# A minibinder against antibiotic biosynthesis monooxygenase

The target was antibiotic biosynthesis monooxygenase from Alphaproteobacteria.

Target sequence: MIDETPSSGPILRMFQVRTKPGRAAELIGKFGVTSAKVVRGHPGNQGYFYGYGVGSNEDYVVFTSVWRDLEAVKARFGDAWRESFLPPGYEDLIEDCSIHHIDVGSGWHVDLARDI

Starting binder: DDDLDEIALILLILLLAVLFMESADEFVFEFEFNNDKSLTVSIVIDGDKITIDVSSDSGDYTFDAELNPDEKRVRLRRR

However plausible they appear, all structures and binding effects described here were computed, not measured.

## The binder's edge strands

The first step, p.Val28Trp, replaced a first-strand valine that packed against target Val54 and shared a backbone hydrogen bond with it. The mutation was predicted to weaken binding. No reliable complex emerged, perhaps because the indole was too bulky there.

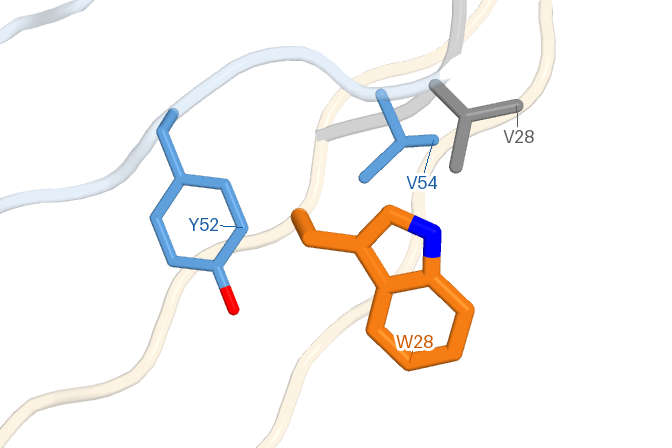
The p.Val28Trp site with target Tyr52 and Val54, showing the old side chain gray, the new one orange and target residues blue. Dashes in these pictures mark polar contacts in a single prediction; the text goes by what most predictions agree on, which may be fewer bonds.

Next came p.Leu76Lys + p.Arg78Trp, in the fifth strand. Leu76 lay against target Val110 and Leu112 and bonded to the backbone of Asp111 and Ala113, while Arg78 grazed Ala113. For predicted binding, the pair was detrimental. Docking became uncertain; charge on a hydrophobic patch may have contributed, though neither mutation was tested alone.

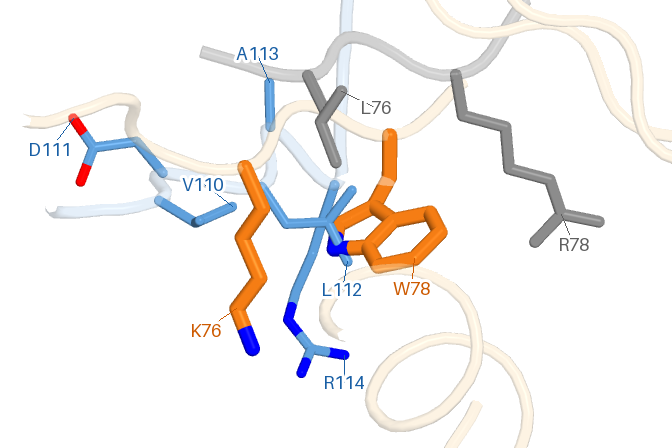
The p.Leu76Lys + p.Arg78Trp sites beside target residues Val110 to Arg114.

Before p.Glu30Pro, the glutamate hydrogen-bonded to target Tyr52, including backbone to backbone. Modelled binding afterwards was weaker. The binder had no dependable placement, plausibly because proline lacks the amide hydrogen used in strand pairing.

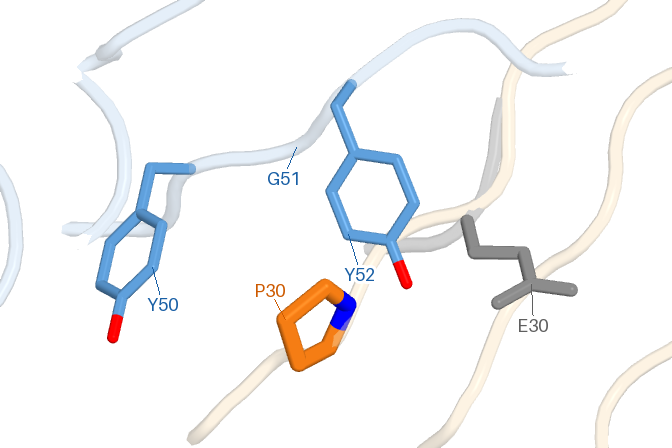
The p.Glu30Pro site with target Tyr50, Gly51 and Tyr52.

The mutation p.Phe27Ala removed a ring that only brushed target Asn57. Its predicted effect, judged against the working design (still the starting sequence), was about neutral. Alanine made no lasting contact and binder Ala17 lost target Met14, but the ring seemed dispensable in this arrangement.

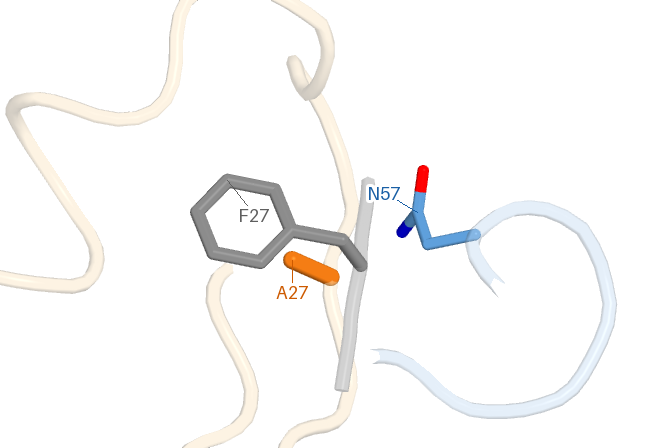
The p.Phe27Ala site near target Asn57.

## The helix and nearby loops

With p.Asn35Leu, a loop residue lacking any steady target contact was replaced. Predicted binding went down. The complex became poorly defined, which the contacts did not explain.

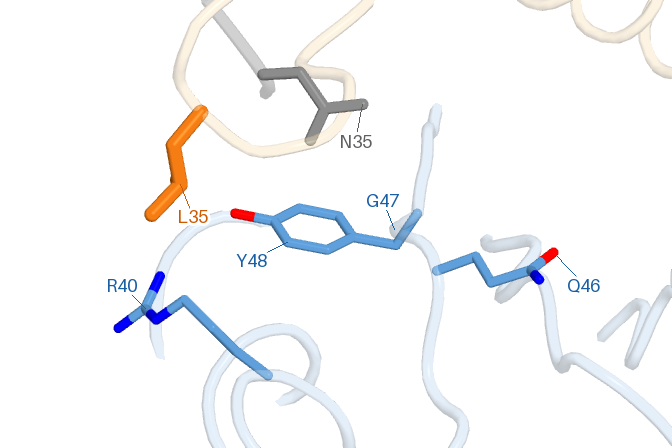
The p.Asn35Leu site near target Arg40, Gln46, Gly47 and Tyr48.

In the helix, p.Ala17Phe enlarged a residue resting on target Met14 and Phe49. This weakened computed binding. No convincing arrangement was found, suggesting too little room for a ring.

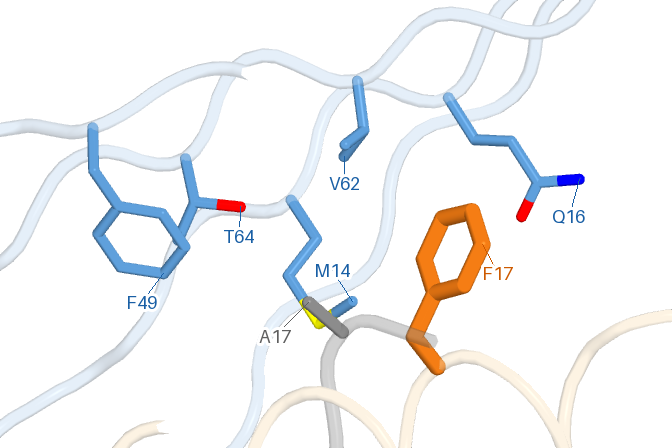
The p.Ala17Phe site with target Met14, Gln16, Phe49, Val62 and Thr64.

One turn along, p.Phe20His altered a residue that packed on target Met14 and Ile102 and formed a backbone hydrogen bond to Gln16. The mutation was predicted to be beneficial and entered the working design. Histidine kept those contacts. Elsewhere, binder Lys72, Val74 and Arg75 gained contacts with target Ser106, Val110 and Ala113, respectively, while binder Leu12 lost Val104 and Met21 lost Tyr60. The smaller, more polar ring may have let the binder settle differently.

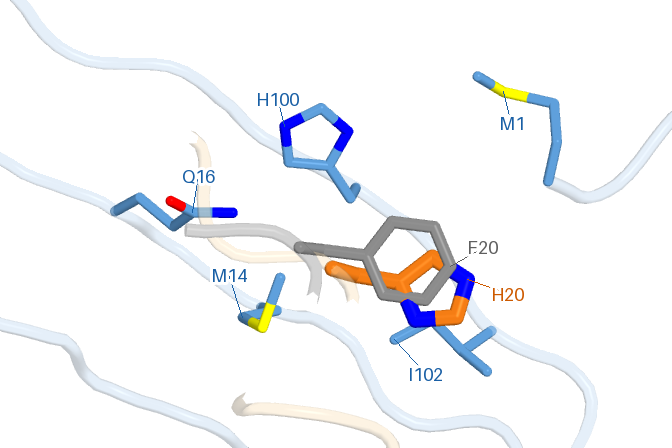
The p.Phe20His site with target Met14, Gln16, His100 and Ile102.

## Strand and loop margins

The step p.Leu76Ile exchanged isomers at a position touching target Val110 and paired with Asp111 and Ala113. Binding was expected to be weaker. No trustworthy complex formed, hinting that side-chain shape mattered as well as hydrophobicity.

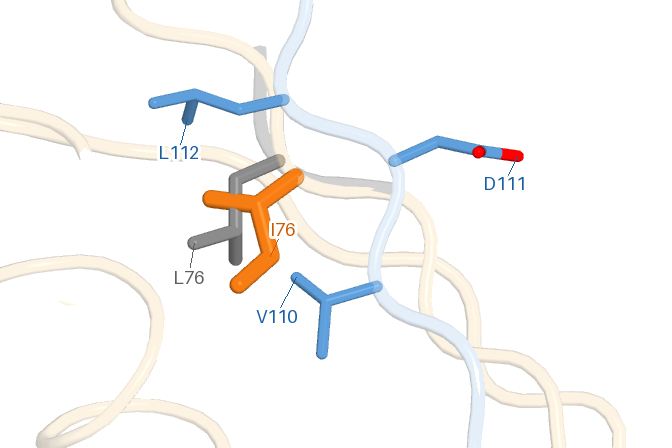
The p.Leu76Ile site with target Val110, Asp111 and Leu112.

In p.Val28Ile + p.Asn34Arg, the valine had paired and packed with target Val54, and the asparagine had skimmed Tyr48. The computed effect was a reduction in binding. Ile28 kept the packing without the backbone bond, and Arg34 found no stable partner. Binder Leu12 regained target Val104, but binder Leu4 and Arg75 lost contacts. Either mutation could have been responsible.

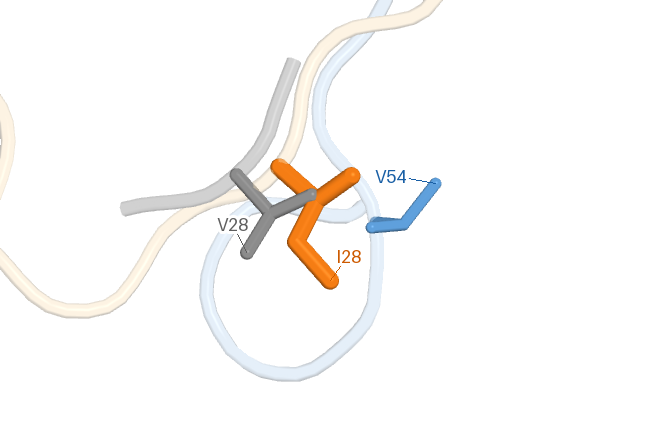
The p.Val28Ile site with target Val54.

The loop mutation p.Glu22Val replaced a glutamate in marginal contact with target Gln16. Predicted binding fell below that of the working design. Valine packed on target Tyr60, so a new hydrophobic contact apparently did not make up for losing a polar loop residue.

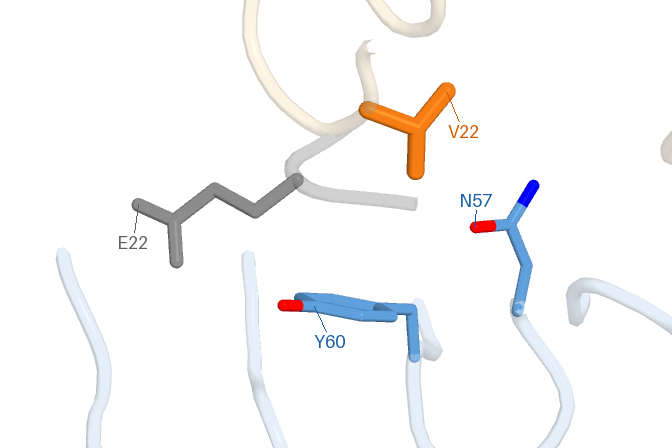
The p.Glu22Val site with target Asn57 and Tyr60, the old binder overlaid on the new pose.

Then p.Asn34Arg was tried alone, again replacing the light contact with target Tyr48. It weakened modelled binding. The binder's placement became unreliable for no evident reason, but arginine could thus have accounted for the earlier pair's decline.

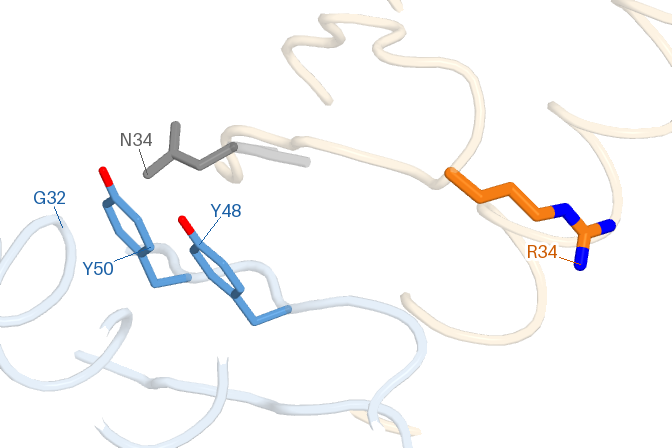
The p.Asn34Arg site near target Gly32, Tyr48 and Tyr50.

## The helix face and the surface around target Trp108

The step p.Ile13Phe + p.Glu30Ile changed a helix residue lying on target Leu12 and Phe49, and a strand residue bonded to and packed against Tyr52. The pair was predicted to benefit binding and was carried forward. Phe13 kept both partners and also reached target Pro10, Val66 and Val104. Ile30 retained the backbone pairing and packing but lost the other hydrogen bond, while binder Lys72 gained one to target Ser106. A better-filled hydrophobic pocket was a plausible cause, although neither mutation was isolated.

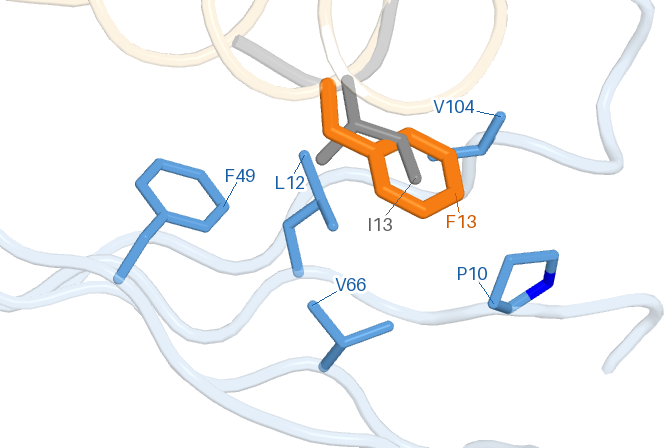
The p.Ile13Phe site with target Pro10, Leu12, Phe49, Val66 and Val104.

Before p.Leu16Tyr + p.Ile30Thr, the leucine nestled against target Ile102, Val104 and Trp108, and the isoleucine paired and packed with Tyr52. Computed binding afterwards was far weaker. No credible complex remained. Both mutations brought hydroxyl groups into hydrophobic contacts, and tyrosine added bulk, so either might have interfered.

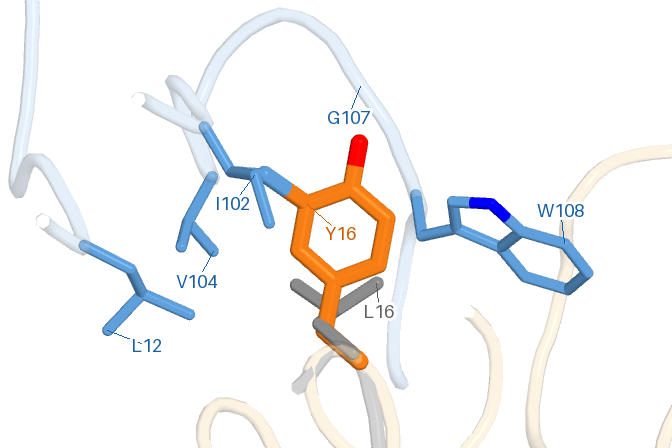
The p.Leu16Tyr site with target Leu12, Ile102, Val104, Gly107 and Trp108.

At p.Val74Tyr, the original valine touched target Val110 and paired with the backbone of His109 and Asp111. The predicted effect was an improvement, and tyrosine joined the working design. It preserved the pairing but packed against target Trp108 instead, probably benefiting from contact between aromatic rings.

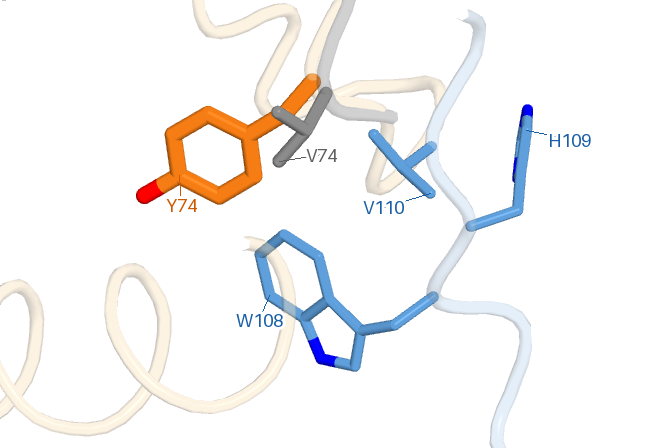
The p.Val74Tyr site with target Trp108, His109 and Val110.

The step p.Val28Ile + p.Tyr74Ile replaced that tyrosine and a valine now paired and packed with target Tyr52, the binder's first strand having shifted by two residues in the model. Predicted binding dropped sharply. Ile28 kept Tyr52 and added Val54, whereas Ile74 held its backbone bonds but traded Trp108 for Val110. Binder Leu19 also lost target Trp108, and Met21 lost Met14. Reduced coverage of the tryptophan was a likely, though not isolated, cause.

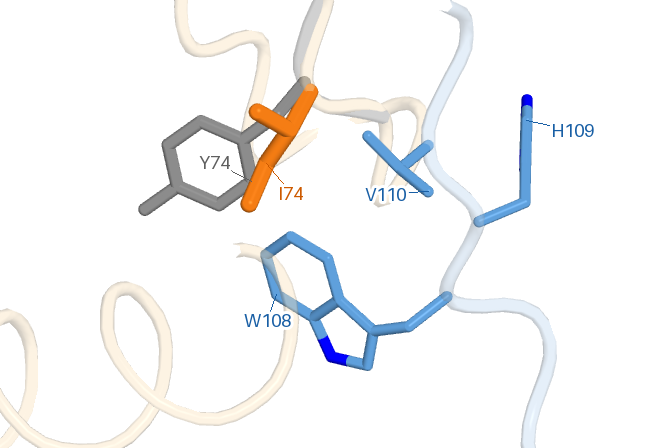
The p.Tyr74Ile site with target Trp108, His109 and Val110.

## The rim of the interface

The mutation p.Arg75Thr shortened a side chain that just reached target Asp111. It left predicted binding essentially as it was and was not retained. Threonine grazed target Asp111 and Ala113, and binder Ser23 picked up Tyr60. The arginine's charge apparently contributed little.

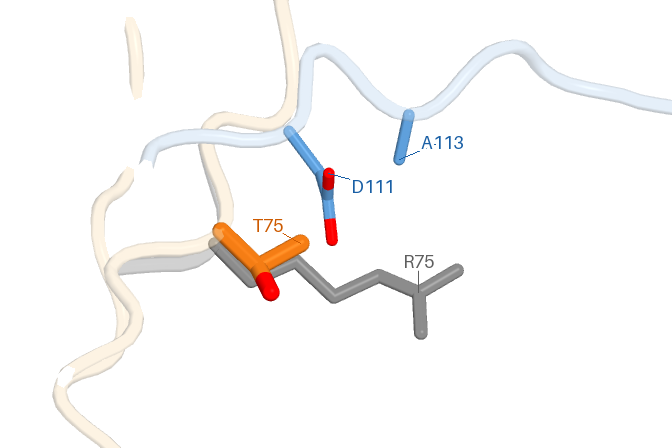
The p.Arg75Thr site with target Asp111 and Ala113.

In p.Ala8Glu + p.Phe33Trp, the helix alanine had rested on target Val110 and the loop phenylalanine on Gln46 and Gly47. The pair was strongly detrimental to computed binding. Glu8 lay against target Leu112, Trp33 added Val66, and binder Lys72 lost a hydrogen bond to target Ser106. Charge beside a hydrophobic surface or crowding by the indole could each have been responsible.

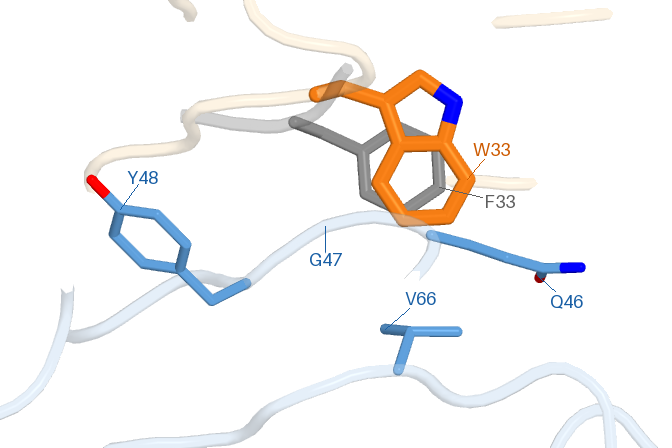
The p.Phe33Trp site with target Gln46, Gly47, Tyr48 and Val66.

Before p.Ser23Val + p.Val28Ile, the serine lightly touched target Asn57 and the valine paired with Tyr52. Modelled binding stayed about the same, and neither mutation was kept. Val23 packed on target Asn57 and Tyr60, while Ile28 paired with Val54, suggesting that the strand could adopt either register. Isoleucine's tolerance here also pointed toward position 74 as the source of the earlier sharp drop.

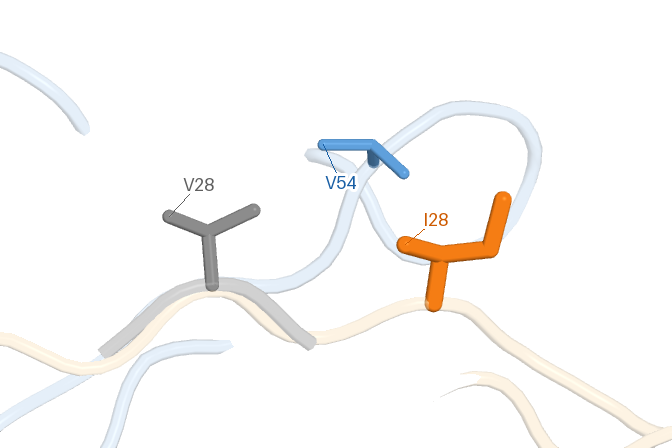
The p.Val28Ile site with target Val54, the old binder overlaid on the new pose.

The mutation p.Ile30Val trimmed a residue that, in the shifted register, paired and packed with target Tyr50. Its predicted effect was roughly neutral, and the working design stood. Valine kept both interactions, so the extra carbon seemed unnecessary.

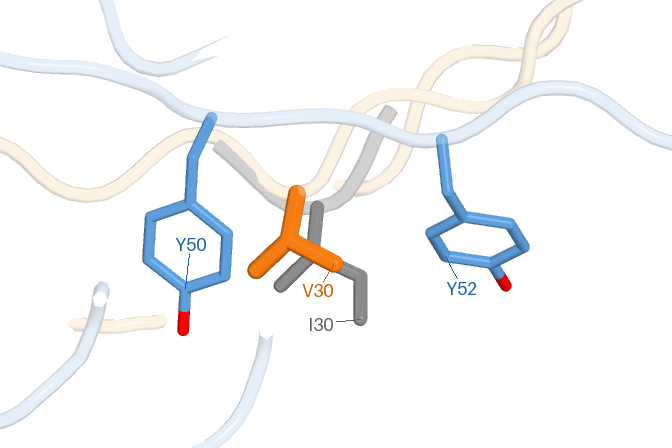
The p.Ile30Val site with target Tyr50 and Tyr52.

## What the target asks of a binder

The best design carried p.Ile13Phe + p.Phe20His + p.Glu30Ile + p.Val74Tyr. It was predicted to bind far better than the starting sequence, with a confidently modelled interface.

Final binder: DDDLDEIALILLFLLLAVLHMESADEFVFIFEFNNDKSLTVSIVIDGDKITIDVSSDSGDYTFDAELNPDEKRYRLRRR

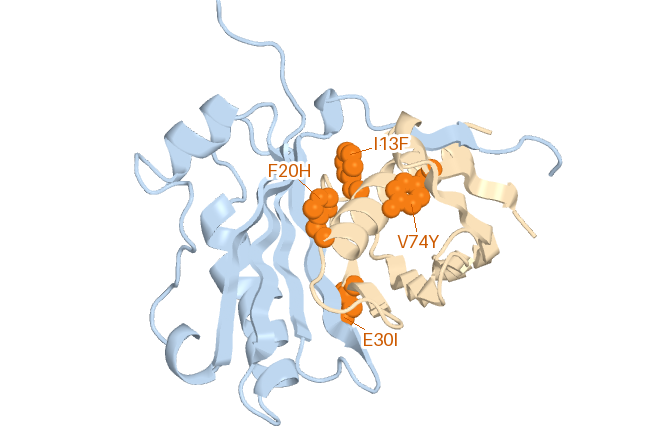
The whole final complex, with the target pale blue, the binder pale orange and side chains differing from the start as orange spheres.

The predictions favored a largely hydrophobic helix between two backbone-paired edge strands. On the binder's helix, they favored Phe13 in the pocket around target Phe49 and Val104, Leu16 against target Ile102 and Trp108, a small residue at 17, and histidine at 20 beside target Met14. Support for positions 13 and 16 came only from paired mutations.

The binder's first strand ran along target Tyr50 to Val54, in a somewhat uncertain register, and accepted valine or isoleucine at 30 and apparently at 28. Its fifth strand paired with target His109 to Ala113 and fared best with tyrosine at 74, against target Trp108, and leucine at 76.

The predictions disfavored proline at binder position 30, large rings at 17 or 28, isoleucine at 76, and the loop substitutions Val22, Arg34 and Leu35. Less certainly, they argued against charge at 8 or 76, where the binder met the target's hydrophobic Val110 and Leu112.